User: How does the starting design, a 65-residue minibinder, sit on this aminotransferase from Thermoprotei?

Target: MNIITRYPDYEYKDLKNAISSFYNVDPEKMVVLNGSSEGLSLLVLALKPTRIYSLEPTFGDHRIICKALGIECIALKYIEGEDEFIFSEDLLETACKDRSSMIIMSNPNNPTGAYIDVKKLASIASRCEATMVIDEAYAELCEECPIEPIDMPDNTVILRSLTKWLSIPGLRIGFMVLSKQLSRIIDSLRQPWNVNSIAECVVTDLLRNHEEAMRRFIKDSREYISIERKYLSQGLERLGFKVYRSHTNYILTKTAIDIDILLEALLKHGITVRDCRSFEGLDKGYIRISIKKRKDNEQLLDSIHEVLGNITAS

Starting binder: MIEDLFKEAEKLAKEISKKASDDEFLFIFLMIDYFKDDPTILTLIYILLLFAYDDDEDDGIFDEF

Folding the sequences together gives this model.
């Protein structure tokens, strides 16, 4: 055995095995990725869908790909309820009969925080002729999501990210779970060096040699998010914001306050929040607020209260 | 020793947060604080932070677009 055989195609074998063990996933049904956008790009390249259906409002990576490749992109819209964005199974019926298409959704969804029960999605997928791609980048931060991806029919791909729950900037490690046949195709299409070697070694060590500590951190983080989400949501409601039910580490809100005035005033307090006009299908008045440490959440609420007082006094 | 590592990890996380969006950096502070008494894990986190600090990517926080 020579040095060349030790490096090229096996440099990620330890990482792949660590992820497979930690997430209880068959390694023959899994591909390591350099971020979830790589996964989507590889799937489009391999499957060449004639149309992409997306469950919206959501982040816009697929729209960029559709535009670049001339693929028809069709929005399937959540129903905006009084305090949540509502998924109806009927939204998927036409797309599921379109065998040459791909259906893309995120679950939990960015920016709405909406969650669809993964067992319900598995049932829908078993009756679906289209390829379903479920981006689970926020799953570890969602109490209702299984930490381990559930088994899905062969027409379904799950995308996972280690970036969000490990929260390390520059860490572009993810994976997809898919059929054995598609796994072999995707693995042959990916770049051999798509994951950096330092991140590979450290993440492998964390997942392999510190598994119980990592699982405890995920569990405790979920509990922390749940507590702080409730605290922050209640504070925002008292300040006149409409707050949408969320299952993850951010909340979508709506306000009648002029957002340009609000955002500028918050910036003067050293606070930024996400203006959701950048999301297709959301207009002025929607902002996404990330859950932070209690002190930061308190500061946000105090700053909004002060800003509202200044507006009223003027 | 472990207190020195914890302080260095916090310092580095603060420097990274100055040049990038801080929305998701609060989980790194939570992770550093959570593992402050575990020098092995804290060292691994610190190595990842050192790598991330040298990255010229704009925010270092990887929101899905």
């Amino acid at each position: 055995m020579n040095i060349i055989t030790r490096y090229p195609d096996y440099e990620y074998k330890d990482l792949k095995n660590a992820i497979s063990s930690f997430y209880n996933v068959d390694p023959e049904k899994m591909v390591v990725l350099n971020g979830s956008s790589e996964g989507l790009s590889l799937l489009v390249l391999a499957l060449k869908p004639t149309r992409i259906y997306s469950l919206e409002p959501t982040f816009g990576d697929h729209r960029i790909i559709c535009k670049a490749l001339g693929i028809e992109c069709i929005a399937l819209k959540y129903i905006e309820g009084e305090d949540e964005f509502i998924f109806s199974e009927d939204l998927l019926e036409t797309a599921c009969k379109d065998r040459s298409s791909m259906i893309i959704m995120s679950n939990p969804n960015n920016p709405t925080g909406a969650y669809i029960d993964v067992k319900k999605l598995a049932s829908i997928a078993s009756r679906c002729e289209a390829t379903m791609v479920i981006d689970e980048a926020y799953a570890e931060l969602c109490e209702e999501c299984p930490i381990e991806p559930i088994d899905m029919p062969d027409n379904t791909v799950i995308l996972r990210s280690l970036t969000k729950w490990l929260s390390i900037p520059g860490l572009r490690i993810g994976f997809m779970v898919l059929s054995k046949q598609l796994s072999r195709i995707i693995d042959s299409l990916r770049q051999p060096w798509n994951v950096n070697s330092i991140a590979e070694c450290v993440v492998t060590d964390l997942l392999r040699n510190h598994e119980e500590a990592m699982r405890r951190f995920i569990k405790d983080s979920r509990e922390y998010i749940s507590i702080e989400r409730k605290y922050l949501s209640q504070g925002l409601e008292r300040l006149g914001f409409k707050v949408y039910r969320s299952h993850t580490n951010y909340i979508l809100t709506k306000t009648a306050i002029d957002i340009d005035i609000l955002l500028e005033a918050l910036l003067k307090h050293g606070i930024t929040v996400r203006d959701c006009r950048s999301f297709e299908g959301l207009d002025k008045g929607y902002i996404r607020i990330s859950i932070k440490k209690r002190k930061d959440n308190e500061q946000l609420l105090d700053s909004i209260h002060e800003v509202l007082g200044n507006i009223t006094a003027s | 020793m472990i207190e020195d590592l914890f302080k260095e990890a916090e310092k580095l996380a603060k420097e990274i947060s100055k040049k990038a969006s801080d929305d998701e950096f609060l989980f790194i502070f939570l992770m550093i604080d959570y593992f402050k008494d575990d020098p092995t894990i804290l060292t691994l986190i610190y190595i990842l932070l050192l790598f991330a600090y040298d990255d010229d990517e704009d925010d270092g926080i990887f929101d899905e677009f």

Expert: Its second and third helices supply most of the contacts, laying hydrophobic side chains against the target's helices and loops. Binder Asp22 and Glu24 add salt bridges to target Lys292 and Lys164, respectively. All structures here are predicted, and the binding outcomes are computed from them rather than measured. Each round mutates the reference, the best design so far.

User: Binder Thr40, in the third helix, rests against target His210. What does p.Thr40Ser do?

Expert: It is predicted to be harmless, though no improvement, so the reference stays. Serine only grazes that histidine, suggesting that threonine's methyl group contributes little.

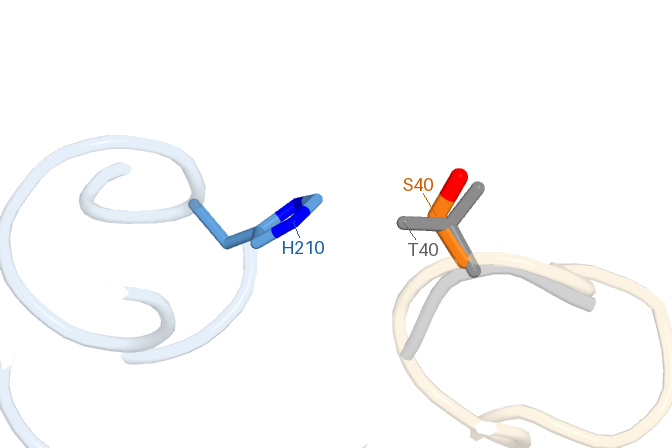
Binder p.Thr40Ser beside target His210, with the old side chain gray, the new one orange and target residues blue. Throughout, dashed lines are the polar contacts of just the one model drawn; a bond that most other predictions lack is treated as absent in the text.

User: What about p.Leu26Gln with p.Phe65Gly? Leu26 leans on target Lys292, while the terminal Phe65 hardly reaches the target.

Expert: Predicted affinity falls sharply, and no reliable pose emerges. A polar glutamine may be a poor partner for the lysine's hydrocarbon stem, but the mutations cannot be judged separately.

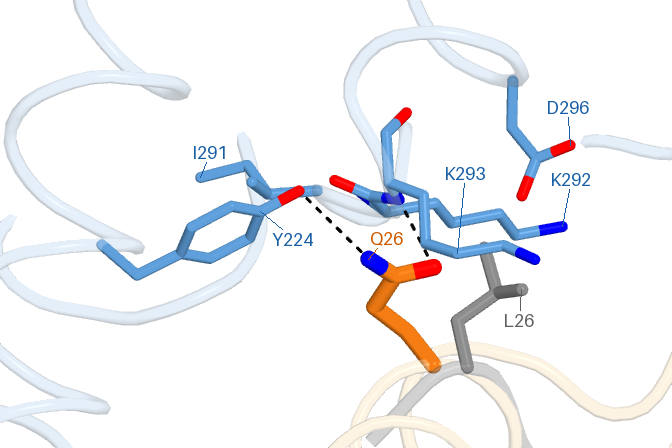
Binder p.Leu26Gln near target Tyr224, Lys292 and Lys293.

User: Binder Glu24 pairs with target Lys164, and Leu44 contacts target Val202, Asp205 and Leu206. How do p.Glu24Leu and p.Leu44Val fare together?

Expert: The pair is predicted to be very harmful, leaving the binder's placement uncertain. Leucine cannot form the salt bridge and valine has a shorter reach; either could be responsible.

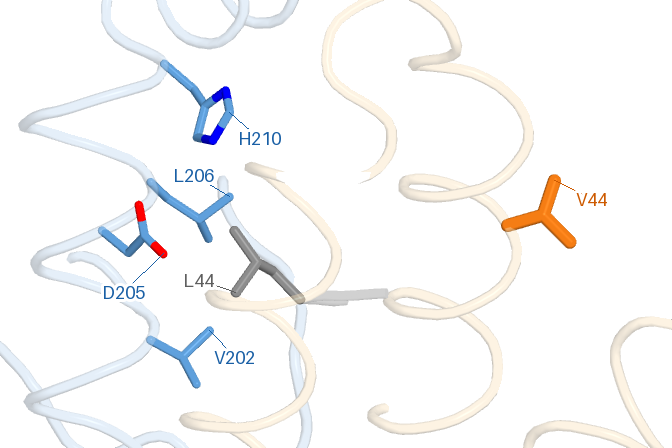
Binder p.Leu44Val, overlaid on the reference pose, near target Val202, Asp205 and Leu206.

User: Suppose p.Glu24Leu comes with p.Asp63Met, at a fourth-helix position without a consistent target contact?

Expert: This variant is predicted to bind far worse, again without a dependable pose. Losing the bridge to target Lys164 is the common suspect, although neither round isolates it.

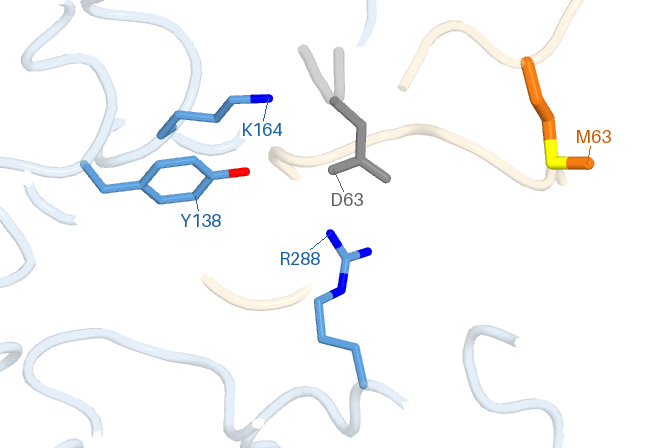
Binder p.Asp63Met, overlaid on the reference pose, near target Tyr138, Lys164 and Arg288.

User: Binder Phe51 lies against target Ile198. What happens with p.Phe51Pro?

Expert: It is predicted to destabilize the complex severely, and the pose is unresolved. Proline lacks the backbone hydrogen that helices rely on, so it probably distorts the third helix.

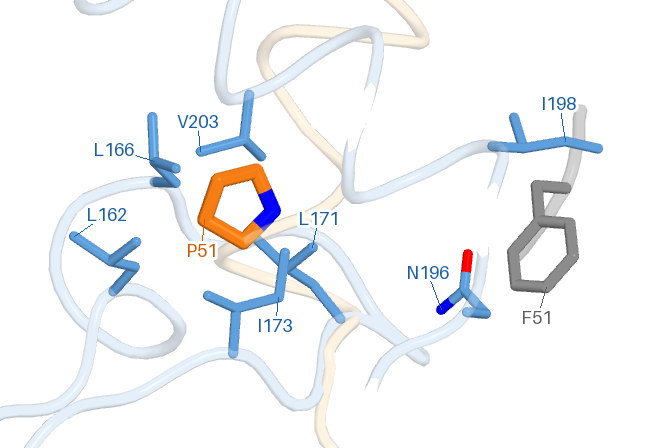
Binder p.Phe51Pro, overlaid on the reference pose, near target Asn196 and Ile198.

User: And p.Tyr34Phe with p.Ile61Leu? Tyr34 touches target Phe217 and hydrogen-bonds to target Asp220; Ile61 has no regular partner.

Expert: The predicted effect is negative, with no trustworthy pose. Phenylalanine lacks the hydroxyl for that bond, but this pairing cannot show whether that is the cause.

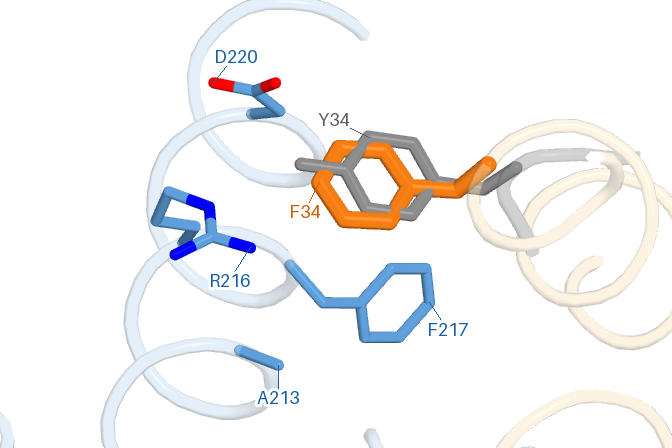
Binder p.Tyr34Phe beside target Phe217 and Asp220.

User: Binder Leu48 nestles among target Ile168, Ala199 and Val202. How does p.Leu48Phe compare?

Expert: Predicted affinity falls. The ring keeps those neighbors and adds target Leu171 and Val203, while binder Phe27 changes some partners. Extra contacts need not mean a better fit: the ring may crowd this hydrophobic patch.

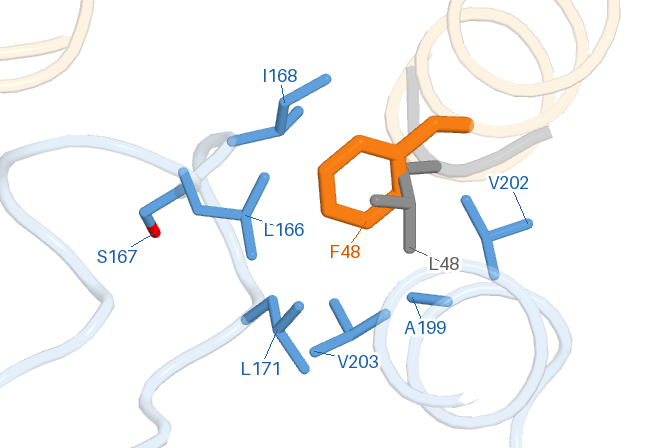
Binder p.Leu48Phe among target Ile168, Leu171, Ala199, Val202 and Val203.

User: What of p.Asp23Trp, where the aspartate just brushes target Thr272, Arg288, Ser290 and Lys292?

Expert: It is predicted to be harmful, and the binder finds no convincing placement. These polar, positively charged surroundings probably suit a small acid better than a bulky ring.

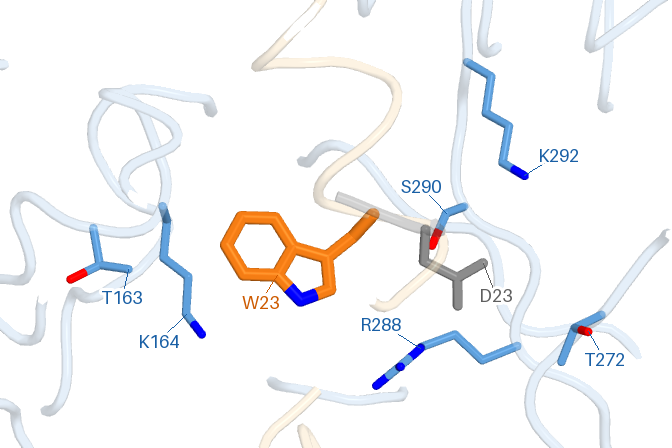
Binder p.Asp23Trp near target Thr272, Arg288, Ser290 and Lys292.

User: Binder Phe27, in the second helix, contacts target Leu141, Ile225 and Asn249. What does p.Phe27Met do?

Expert: Predicted affinity rises sharply, making this the new reference. Methionine keeps target Leu141 and reaches Trp165, Ser167 and Phe217. Binder Asp23 now hydrogen-bonds to target Tyr138 and forms a salt bridge with target Lys164, though binder Thr40 loses its packing. The flexible chain may let the helix settle where the rigid ring could not.

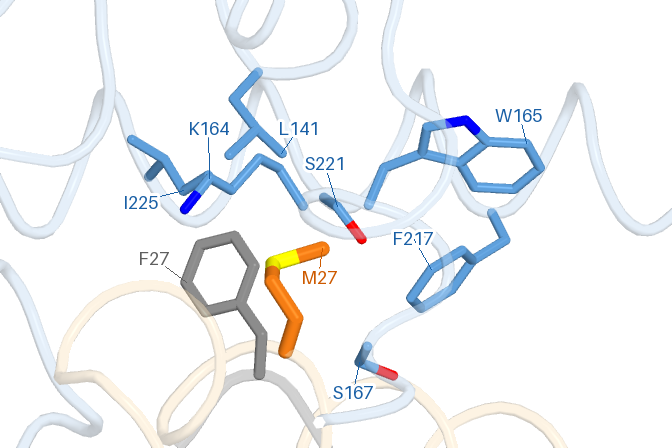
Binder p.Phe27Met among target Leu141, Trp165, Ser167 and Phe217.

User: With Asp23 so engaged, and Leu48 against target Ile168, Ala199, Val202 and Val203, what about p.Asp23Leu plus p.Leu48Val?

Expert: The combination is predicted to bind worse. Leu23 still touches target Tyr138 and gains a backbone hydrogen bond to target Asn249, but the salt bridge disappears. Val48 gains target Leu171 while losing Ala199 and Val203. Losses at either site could explain it.

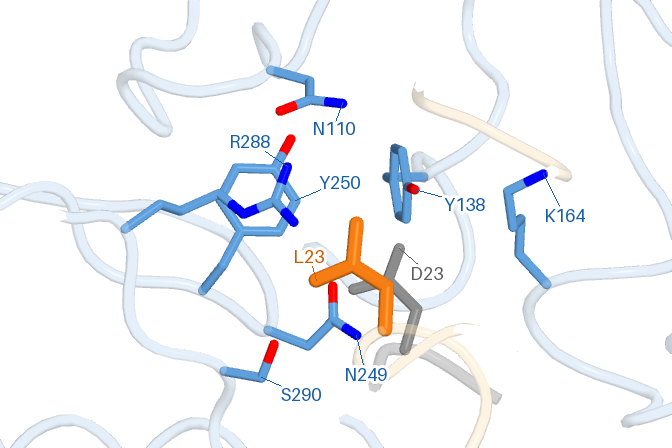
Binder p.Asp23Leu near target Tyr138, Lys164 and Asn249.

User: Binder Leu30 sits against target Phe217 and Tyr224. How does p.Leu30Tyr fare?

Expert: The predicted effect is neutral, so it is not kept. Tyrosine adds target Ser221, but the binder shifts, and its Asp23 trades target Tyr138 and Lys164 for Arg288. Gains and losses may cancel.

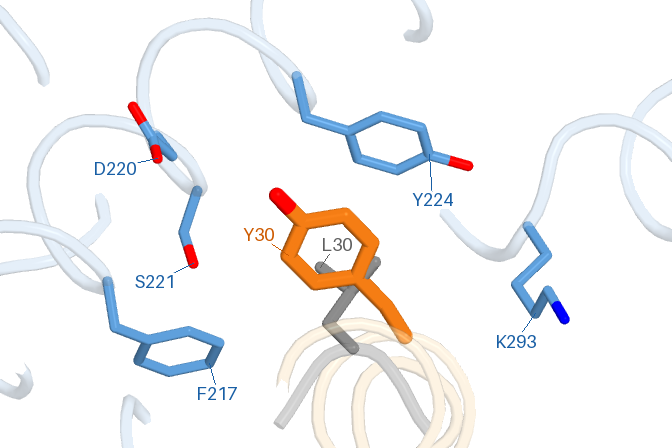
Binder p.Leu30Tyr beside target Phe217, Ser221 and Tyr224.

User: What happens with p.Leu48Arg, in that patch around target Ile168, Ala199, Val202 and Val203?

Expert: It is predicted to destabilize the complex greatly. Arginine retains only target Ile168 and Val202, and binder Ile16 and Ala52 leave target Pro169. Placing a charge among hydrophobic groups is probably costly.

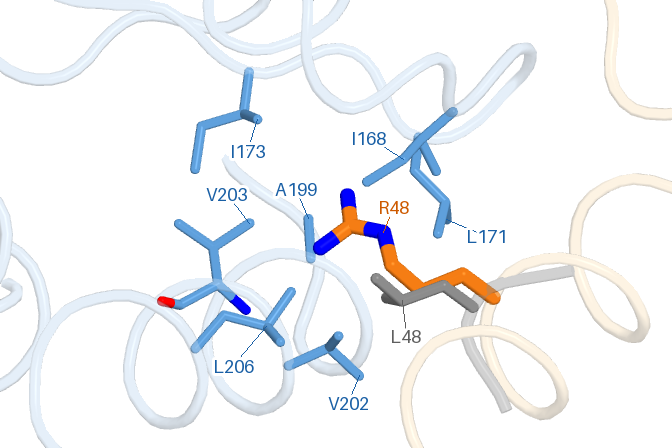
Binder p.Leu48Arg among target Ile168, Ala199, Val202 and Val203.

User: Now p.Tyr34Phe comes with p.Phe65Asn. Tyr34 still touches target Phe217 and bonds to target Asp220, and Phe65 has no lasting contact. What follows?

Expert: Predicted affinity is about unchanged, and the reference stands. Phe34 lies against target Arg216, Phe217 and Asp220, while Asn65 skims target Lys164, Arg274 and Arg288. The hydroxyl seems dispensable here, so the earlier loss may reflect p.Ile61Leu or the different reference.

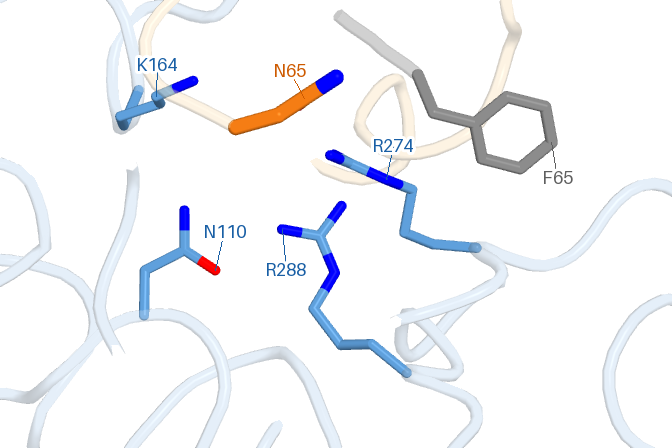
Binder p.Phe65Asn near target Lys164, Arg274 and Arg288, with the old binder overlaid on the new pose.

User: What about p.Ile16Val with p.Met27Phe? Ile16, in the first helix, touches target Pro169; Met27 meets target Leu141, Trp165, Ser167 and Phe217.

Expert: Together they are predicted to be harmful. Val16 loses its contact, and the pose moves as Phe27 leaves target Trp165 and meets Ser221 and Ile225. This fits the earlier preference for methionine, though the shorter valine may contribute.

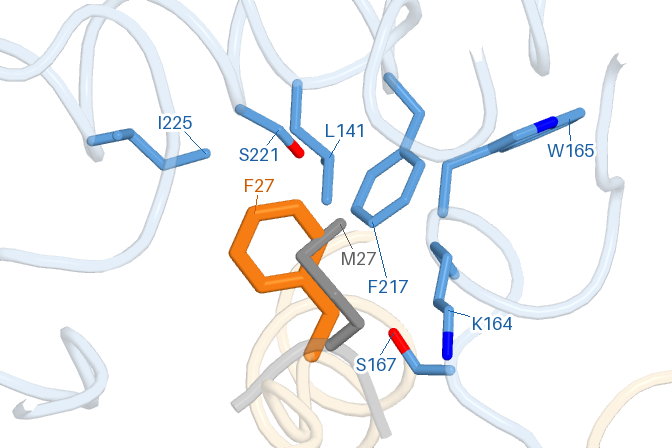
Binder p.Met27Phe among target Leu141, Trp165, Phe217 and Ile225.

User: In this reference, binder Glu24 forms a salt bridge with target Arg172. What does p.Glu24Lys do?

Expert: The predicted effect is strongly negative. Lysine merely grazes target Ser167, the binder moves, and its Asp23 loses target Tyr138. Repulsion probably replaces attraction, consistent with both leucine variants in suggesting that the negative charge matters.

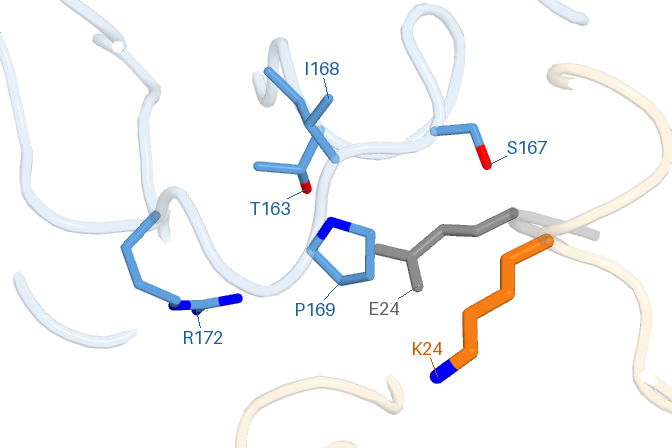
Binder p.Glu24Lys near target Ser167 and Arg172.

User: Binder Phe35 covers target Ala213, Met214 and Phe217. And p.Phe35Gly?

Expert: It is predicted to bind much worse, with no well-defined pose. Glycine probably leaves that hydrophobic surface uncovered and may loosen the second helix.

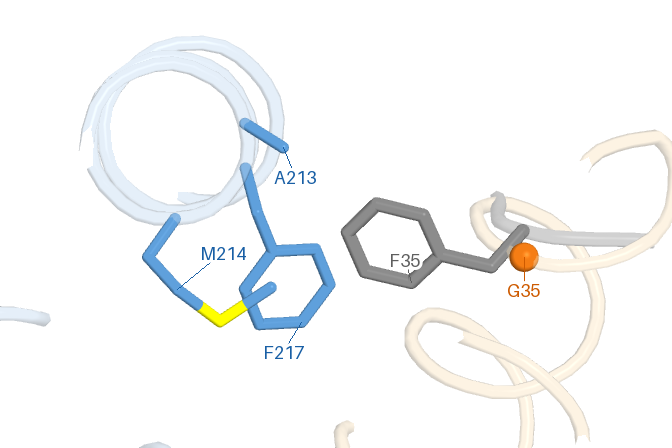
Binder p.Phe35Gly beside target Ala213, Met214 and Phe217.

User: How about p.Leu30Met with p.Phe51Val? Leu30 contacts target Phe217 and Tyr224, and Phe51 now contacts target Asn196 and Ala199.

Expert: The pair is predicted to be helpful and becomes the reference. Met30 adds target Ser221, while Val51 touches target Asn196 and Ile198. Binder Asp22 and Glu24 gain salt bridges to target Arg288 and Lys164, respectively. The helices may seat better, but neither mutation can take sole credit, and tyrosine also reached that serine without a net gain.

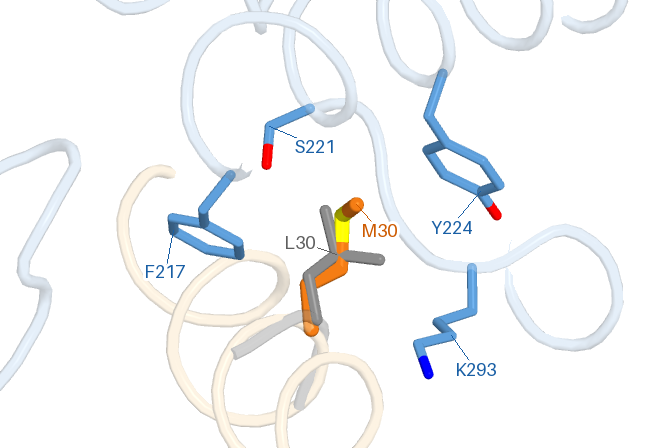
Binder p.Leu30Met beside target Phe217, Ser221 and Tyr224.

User: Which design is best overall?

Expert: This last reference, carrying p.Phe27Met, p.Leu30Met and p.Phe51Val. Its interface is modelled with confidence, and it is predicted to bind far better than the start.

Final binder: MIEDLFKEAEKLAKEISKKASDDEFLMIFMMIDYFKDDPTILTLIYILLLVAYDDDEDDGIFDEF

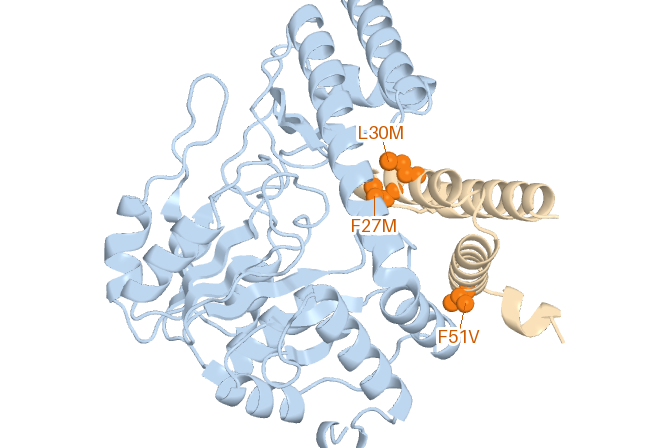
The final complex, with the target pale blue, the binder pale orange and side chains that differ from the start as orange spheres.

User: So what does this target want from a binder?

Expert: The predictions favor hydrophobic packing along two helices, with acids at one end. The clearest preference is flexible methionine over phenylalanine at binder position 27, beside target Leu141 and Trp165. Binder Met30, Met31, an aromatic ring at 34 and Phe35 surround target Phe217. On the third helix, Leu44 and Leu48 cover the patch around target Val202, with leucine the best fit tried at 48. Val51 is favored in combination with Met30.

Binder Asp22, Asp23 and Glu24 complement target Arg288 and Lys164. The predictions argue against a bulky ring at binder position 23, a positive charge at 24, a ring or arginine at 48, glycine at 35 and proline at 51.